The target was a phosphopantetheine-binding protein from Paenibacillus sp. FSL R7-269.

Target sequence: LSQMQSRYEGAGNETEEKLAEIWSRLLGIEQIGIHDDFFELGGHSLKAAQLVSQVRKVLGADIKVKEVFEHSTIHQLSGWISGLERKDDTGTGLSPAPYQPYYTA

Starting nanobody, numbered sequentially along the chain: QVQLQESGGGLVQPGGSLRLSCAASGSIADILRAGWYRQPPGKQREWVATISSGGTTNYADSVKGRFAISRDNAKNTVYLQMNDLKPEDTAVYYCNAQDLATQSWGQGTQVTVSS

The predicted pose of the binder on its target:
């Protein structure tokens, strides 16, 4: 595991923090640096599809599996996601859907 | 499934340079991720560098600033420019290409960095 990870650098913003949490769950690795490569940590196409689903659920961003291959570190993917917010993706009809109970707390 | 063939390895002195080539038997335009890996003597294979279809590159810390990966889709070839070579860079270097369904590996080319 140690030779598959880059020099550790922690999350520098909220998007990177949430991506690190998602990656940790999907890959089974407790601490993931923002320059670690998803596919070198054990990622593959099925886990990339799961990542896409979690990014939509947690961050409200609609990304495709190919973008995970294109932006395979947390830092790179965070930058891509931030660029989508600036480029206006509202035409997709996607909205954030965080978990919410339908009854009173 | 593409077939990959590495070339450009050899014996070089420390501080020297080599360029590895990885020729594909088909178009690499649909390859989402291509890369170089190496297996040092007596050690497990380790990642060196990758390049995405859109041209984004990533490098292992041990080679950053010294190695540069590139691709030429018209020639169906991926390159690894290796500069400032060190004895610890001695390894068999393998090319890898991935699409959504499959991976392909080359047979490897030997790089030896020695006085």
């Amino acid at each position: 595991l140690s030779q598959m990870q880059s020099r550790y650098e922690g999350a520098g913003n909220e998007t990177e923090e949430k991506l690190a949490e998602i990656w940790s769950r999907l890959l089974g690795i407790e601490q993931i640096g923002i320059h670690d490569d998803f596919f070198e940590l054990g990622g593959h196409s099925l886990k990339a599809a799961q990542l896409v689903s979690q990014v939509r659920k947690v961050l409200g961003a609609d990304i495709k599996v190919k973008e995970v291959f294109e932006h395979s570190t947390i830092h790179q993917l965070s930058g891509w996601i931030s660029g989508l917010e600036r480029k206006d993706d509202t035409g997709t009809g996607l909205s954030p859907a965080p978990y919410q109970p339908y009854y009173t707390a | 499934q593409v077939q990959l063939q590495e070339s450009g390895g050899g014996l070089v002195q420390p501080g020297g340079s080599l360029r590895l080539s990885c020729a594909a038997s088909g178009s690499i335009a649909d390859i989402l991720r291509a890369g170089w890996y190496r297996q040092p003597p007596g050690k497990q294979r380790e990642w060196v560098a990758t390049i995405s279809s859109g041209g984004t590159t990533n490098y292992a810390d041990s080679v950053k600033g010294r190695f540069a990966i590139s691709r030429d889709n018209a020639k169906n070839t991926v390159y690894l420019q290796m500069n400032d070579l060190k004895p610890e860079d001695t390894a068999v270097y393998y090319c890898n290409a991935q699409d959504l369904a499959t991976q392909s590996w080359g047979q490897g080319t030997q790089v030896t960095v020695s006085s």

All structures here were modelled, so every effect on binding is a prediction rather than a measurement.

## Gly54 to Ser

Swapping Gly54 to Ser, in the binder's CDR2 loop, made the design rank worse. The glycine backbone had hydrogen-bonded to target Glu70, and with serine the binder had no reliable placement. Glycine allows tight turns that other residues resist, which may have mattered here.

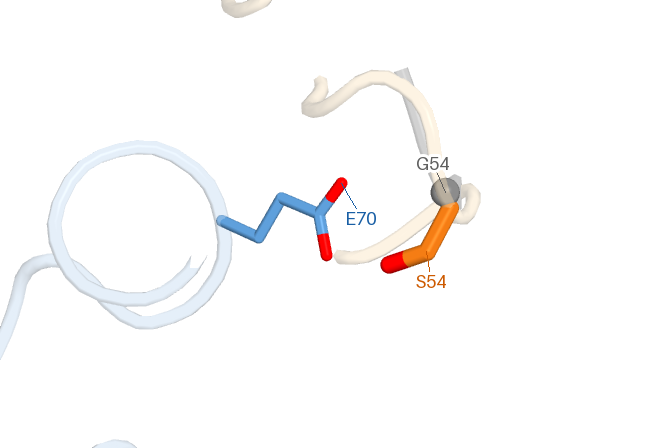
Gly54 to Ser beside target Glu70, with the old residue in gray, the new one in orange and the target in blue. Throughout, dashed lines are the polar contacts of just the one model drawn; the text counts only contacts that most of the models share.

## Gly54 to Glu

Changing Gly54 to Glu also gave a poorer predicted binder than the start. No dependable pose emerged. An acid beside target Glu70 invites repulsion, but neutral serine had also fared badly, so losing glycine was the simpler explanation.

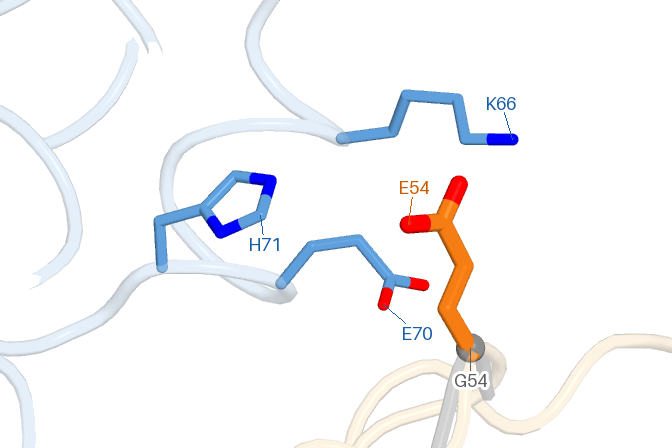
Gly54 to Glu, overlaid on the earlier pose near target Lys66, Glu70 and His71.

## Swaps at 32, 33 and 54

The modelled interface deteriorated with Leu32 to Thr and Arg33 to His in CDR1, plus Gly54 to Leu. Leu32 had rested against target Phe69. Arg33 had formed salt bridges with target Asp37 and Glu40, lain against Phe39 and Phe69, and hydrogen-bonded to Ser72. A shorter, mostly neutral histidine would struggle to do all that, but the variant's pose was uncertain and no single swap could be blamed.

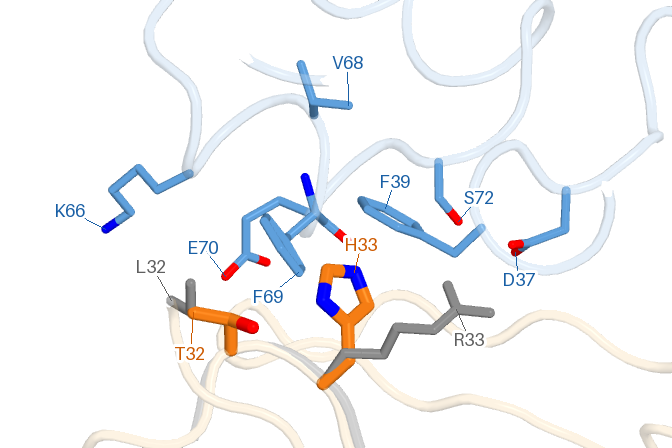
Arg33 to His and Leu32 to Thr, overlaid on the earlier pose near target Asp37, Phe39, Phe69 and Ser72.

## Swaps at 52, 53 and 55

Together, the CDR2 swaps Ser52 to Arg, Ser53 to Lys and Gly55 to Asp were computed to be unfavorable. Both serines had hydrogen-bonded to target Glu70, while Gly55 had no lasting contact. Positive charges might seem a natural match for glutamate, yet the binder found no convincing position, perhaps because the new charged groups disturbed the loop.

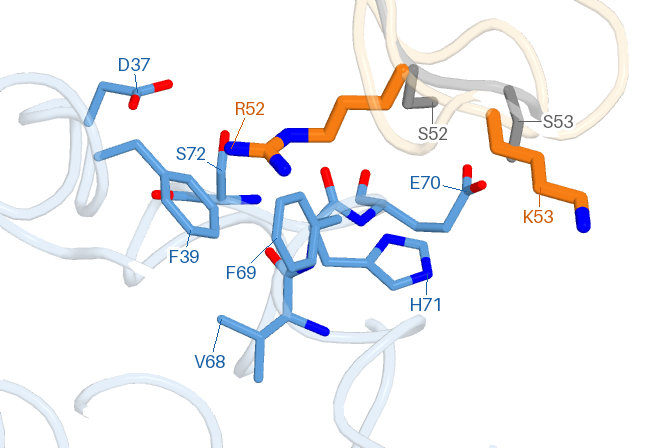
Ser52 to Arg and Ser53 to Lys, superimposed on the earlier pose around target Phe69, Glu70 and His71.

## Ser53 to Arg

On its own, Ser53 to Arg had a negative predicted effect. It removed the hydroxyl that had bonded to target Glu70, and the pose became too uncertain to show any replacement salt bridge. Opposite charge alone was apparently not enough.

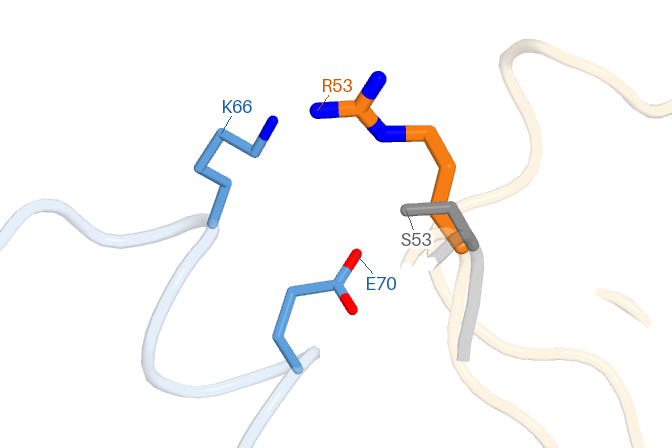
Ser53 to Arg, placed on the earlier pose beside target Lys66 and Glu70.

## Swaps at 32, 52 and 53

A variant with Leu32 to Ile, Ser52 to His and Ser53 to Asp ranked worse, leaving the starting design as the baseline. The old residues had touched target Phe69 and Glu70, and the new ones could not be placed reliably. Asp53 may have repelled that glutamate, though its effect was not isolated.

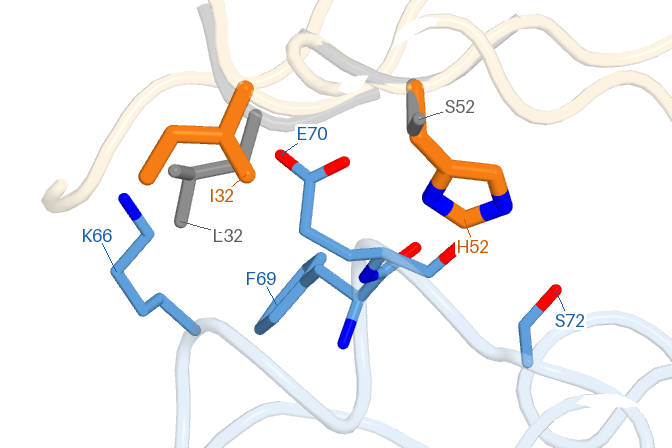
Ser52 to His and Leu32 to Ile, overlaid on the earlier pose with target Lys66, Phe69, Glu70 and Ser72.

## Ser53 to Met

With Ser53 to Met, the modelled interface improved, and this variant became the baseline. Methionine only grazed target Glu70, where serine had made a hydrogen bond, but binder Thr56 gained a bond to that glutamate. The benefit may have been indirect, with a flexible, uncharged side chain letting the loop settle differently.

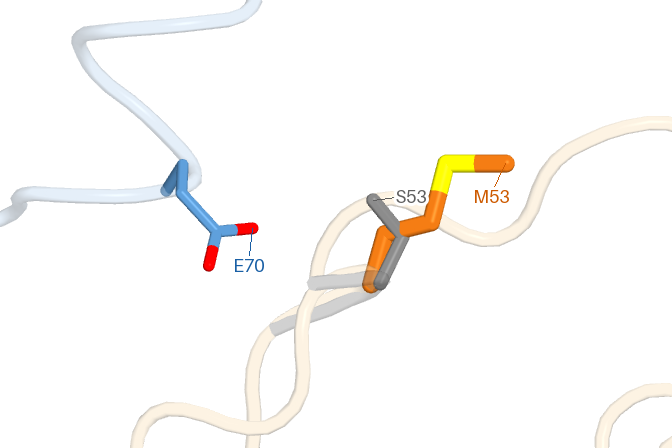
Ser53 to Met next to target Glu70.

## Arg33 to Pro

Arg33 to Pro produced a far poorer predicted binder. Arginine's salt bridges to target Asp37 and Glu40, its aromatic packing and its bond to Ser72 gave way to an unresolved pose. Proline has neither the charge nor the reach for those contacts, and its ring may also have distorted CDR1.

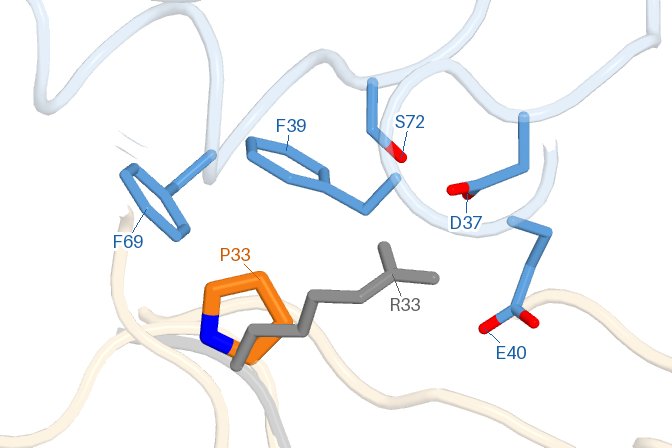
Arg33 to Pro, set on the earlier pose among target Asp37, Phe39, Glu40, Phe69 and Ser72.

## Tyr59 to Gly

At the end of CDR2, Tyr59 to Gly ranked better and joined Met53 in the baseline. Neither tyrosine nor glycine kept a steady hold on the target. The binder shifted its position, but the contacts did not explain the gain.

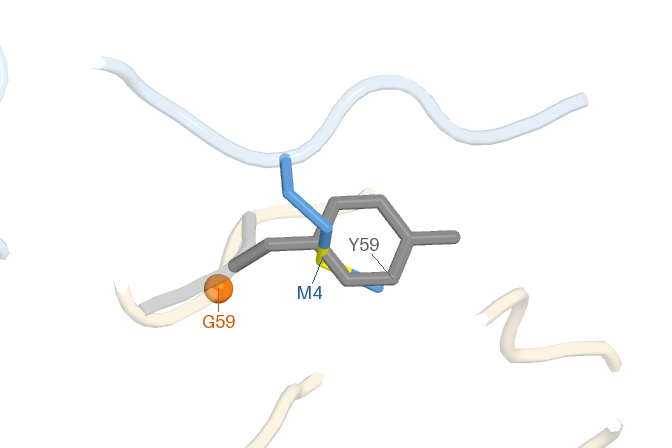
Tyr59 to Gly near target Met4, with the old binder overlaid on the new pose.

## Leu32 to Ile

The predicted effect of Leu32 to Ile alone was strongly negative. Leucine had lain against target Phe69, whereas the isoleucine variant had no trustworthy pose. Both are hydrophobic and equal in size, so shape probably mattered: isoleucine branches closer to the backbone and may not fit the same space.

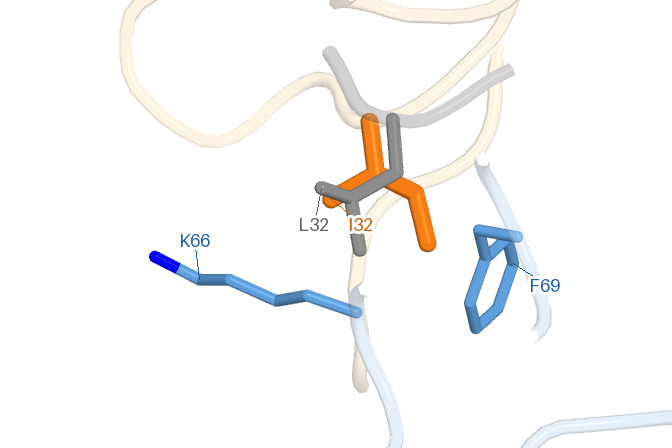
Leu32 to Ile, superimposed on the earlier pose beside target Lys66 and Phe69.

## Met53 to Ser

Reverting Met53 to Ser was computed to be unfavorable, so methionine stayed. The pose moved, but either residue only brushed target Glu70, and the direct contacts offered no reason for the preference.

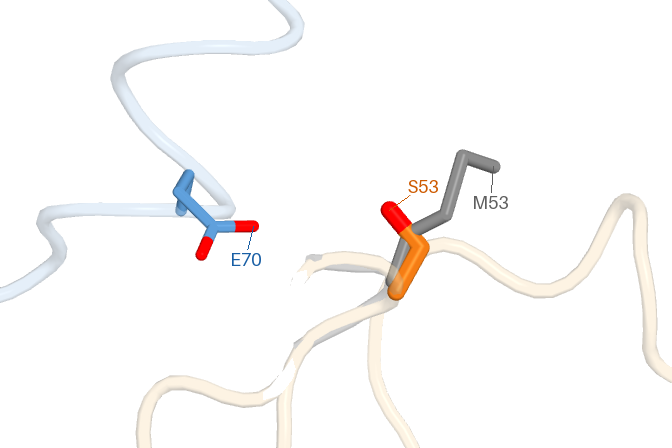
Met53 to Ser beside target Glu70, with the old binder placed on the new pose.

## Asn58 to Ala

The modelled interface deteriorated sharply with Asn58 to Ala in CDR2. In the baseline, this asparagine hydrogen-bonded to target Asp37, Ser72 and Gln76. An amide can both donate and accept hydrogen bonds, while alanine's methyl does neither, which likely explains why the binder no longer settled into a clear position.

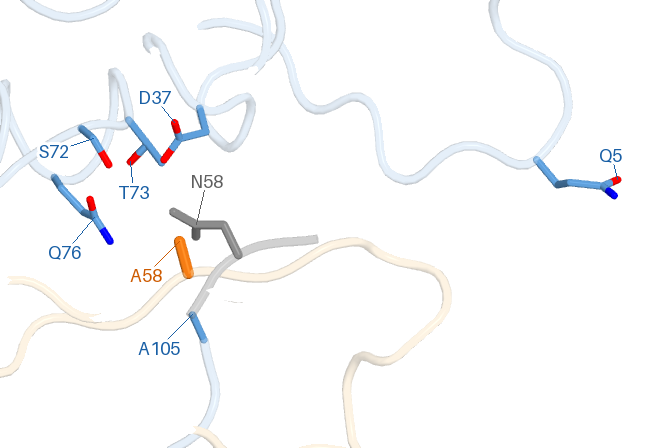
Asn58 to Ala with target Asp37, Ser72, Thr73 and Gln76.

## Swaps at 56, 100 and 101

Combining Thr56 to Asn in CDR2 with Leu100 to Tyr and Ala101 to Asp in CDR3 gave a better predicted binder, and all three entered the baseline. Thr56 had bonded to target Glu70; the amide-bearing Asn56 reached both its side chain and its backbone, as well as His71.

Leu100 had touched target Val65 and made a backbone hydrogen bond to Ser45. Tyr100 lost that bond but laid its ring against both Val65 and Phe69. Asp101, replacing an alanine with no stable contact, bonded to the side chain and backbone of target Ser45.

As the pose shifted, binder Gln98 came against target Phe69, and binder Asn58 traded its bonds to Ser72 and Gln76 for one to the backbone of target His35. Any of the swaps could have driven the gain.

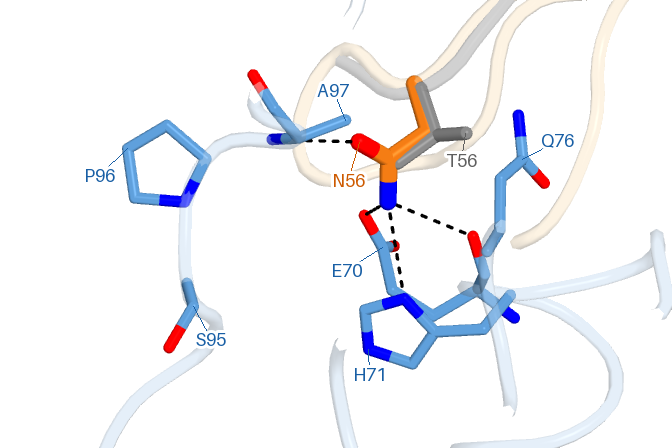
Thr56 to Asn near target Glu70, His71 and Gln76, with the old binder overlaid on the new pose.

## Gln98 to Trp

In CDR3, Gln98 to Trp ranked worse. Tryptophan kept glutamine's contact with target Phe69 and added Phe39. However, the binder moved, its Tyr100 left Phe69, and its Asp101 lost the bond to the target's Ser45 backbone. The bulky ring seemed to cost its neighbors more than it contributed.

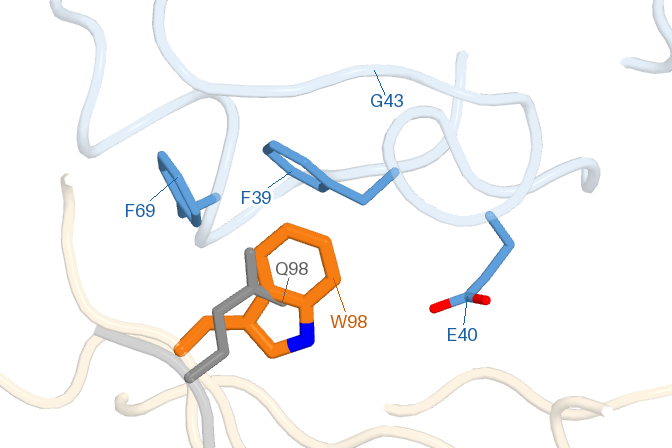
Gln98 to Trp among target Phe39, Glu40, Gly43 and Phe69.

## Swaps at 53, 98 and 103

Met53 to Ser, Gln98 to Trp and Gln103 to Lys were jointly computed to be highly unfavorable. In a shifted pose, Ser53 hydrogen-bonded to target Glu70, as the Met53 backbone had in the baseline, and Trp98 again met target Phe39 and Phe69. Position 103 in CDR3 had no persistent contact before or after. The first two swaps had each ranked worse alone, so their costs may have added up; the lysine's share was unknown.

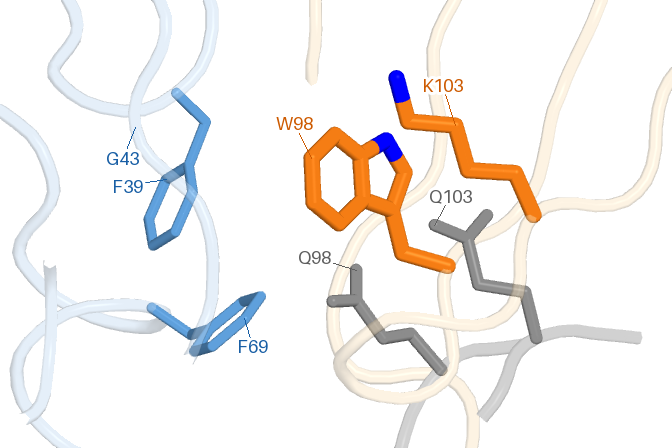
Gln98 to Trp and Gln103 to Lys, with target Phe39, Gly43 and Phe69.

## Ala29 to Ser

Ala29 to Ser left the ranking essentially unchanged, and the baseline kept alanine. Although the pose shifted, neither residue at this CDR1 position engaged the target consistently, so the added hydroxyl presumably had no partner there.

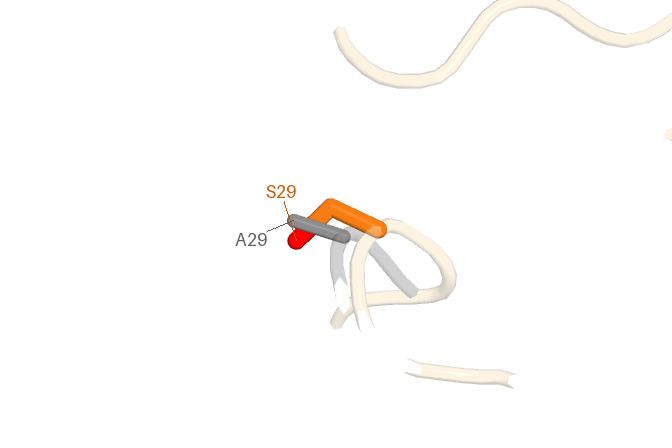
Ala29 to Ser, with no target residue near enough to be drawn.

## Asn56 to Lys

The variant carrying Asn56 to Lys ranked far worse. Asparagine had hydrogen-bonded to target Glu70 and His71, and with lysine no credible pose remained. Both threonine and asparagine had reached Glu70 from here, suggesting that this spot suits a short, neutral polar group over a long, charged one.

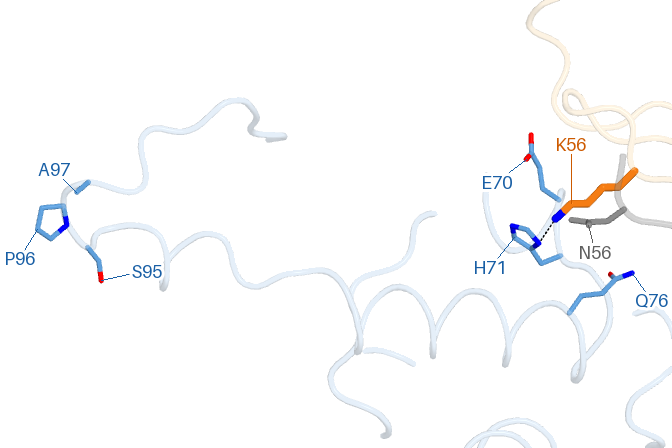
Asn56 to Lys near target Glu70, His71 and Gln76.

## Met53 to Ser alongside Asn56

Tried alone on the updated baseline, Met53 to Ser had a negative predicted effect. Serine bonded to target Glu70 in place of methionine's backbone, and the pose shifted. Binder Arg33 gained contact with target Phe69, Ser52 with the Glu70 backbone, and Asn56 with Gln76. Yet binder Ser52, Gly54 and Asn56 each lost hydrogen bonding to the Glu70 side chain, hinting that methionine helped arrange the loop around it.

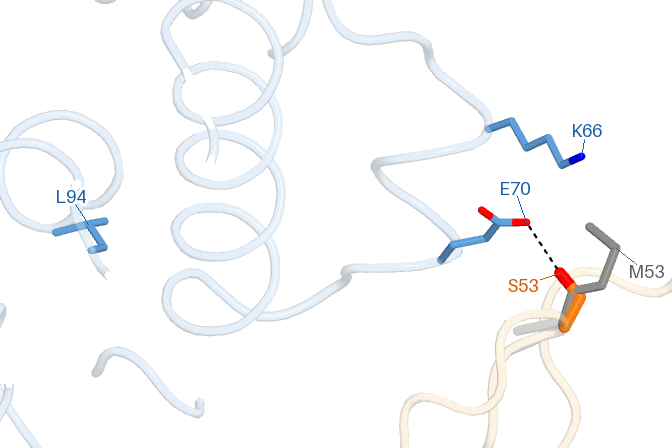
Met53 to Ser with target Lys66, Glu70 and Leu94.

## The resulting design

The best design carried Ser53 to Met, Thr56 to Asn, Tyr59 to Gly, Leu100 to Tyr and Ala101 to Asp. It ranked far better than the start, and its interface was predicted with confidence.

Final sequence: QVQLQESGGGLVQPGGSLRLSCAASGSIADILRAGWYRQPPGKQREWVATISMGGNTNGADSVKGRFAISRDNAKNTVYLQMNDLKPEDTAVYYCNAQDYDTQSWGQGTQVTVSS

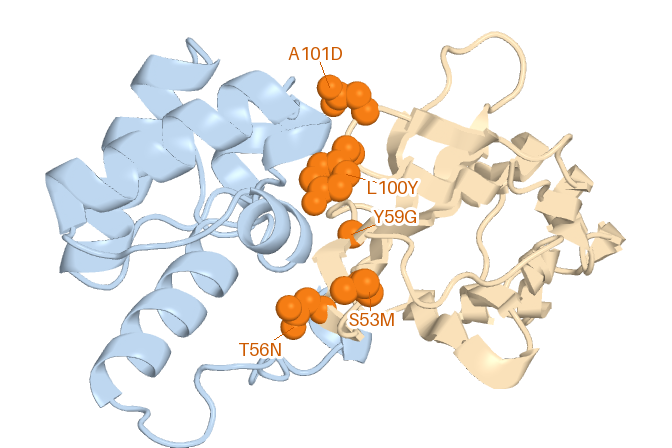
The whole final complex, with the target in pale blue, the binder in pale orange and the side chains that differ from the start as orange spheres.

## What this target wants

In CDR1, the predictions favor a long, positive arginine at 33 to pair with target Asp37 and Glu40, and leucine at 32 against target Lys66 and Phe69. The framework aromatics Tyr37 and Trp47 also met the target's acidic patch, though they were never varied.

Around target Glu70, they favor an uncharged, hydrogen-bonding CDR2 with Ser52, Met53, Gly54 and Asn56. Nearby, they prefer the Asn58 amide, which ended up beside target His35 and Thr73, and, for unclear reasons, Gly59. In CDR3, they favor Gln98 against target Phe69, an aromatic Tyr100 across Val65 and Phe69, and Asp101 accepting hydrogen bonds from Ser45, although the last two were introduced only together with Asn56.

The predictions argue against replacing Arg33, Gly54 or Asn58, putting isoleucine at 32, or enlarging 98 to tryptophan. They also discourage reaching for target Glu70 with arginine or lysine in CDR2, where backbone groups and short polar side chains made the better modelled partners.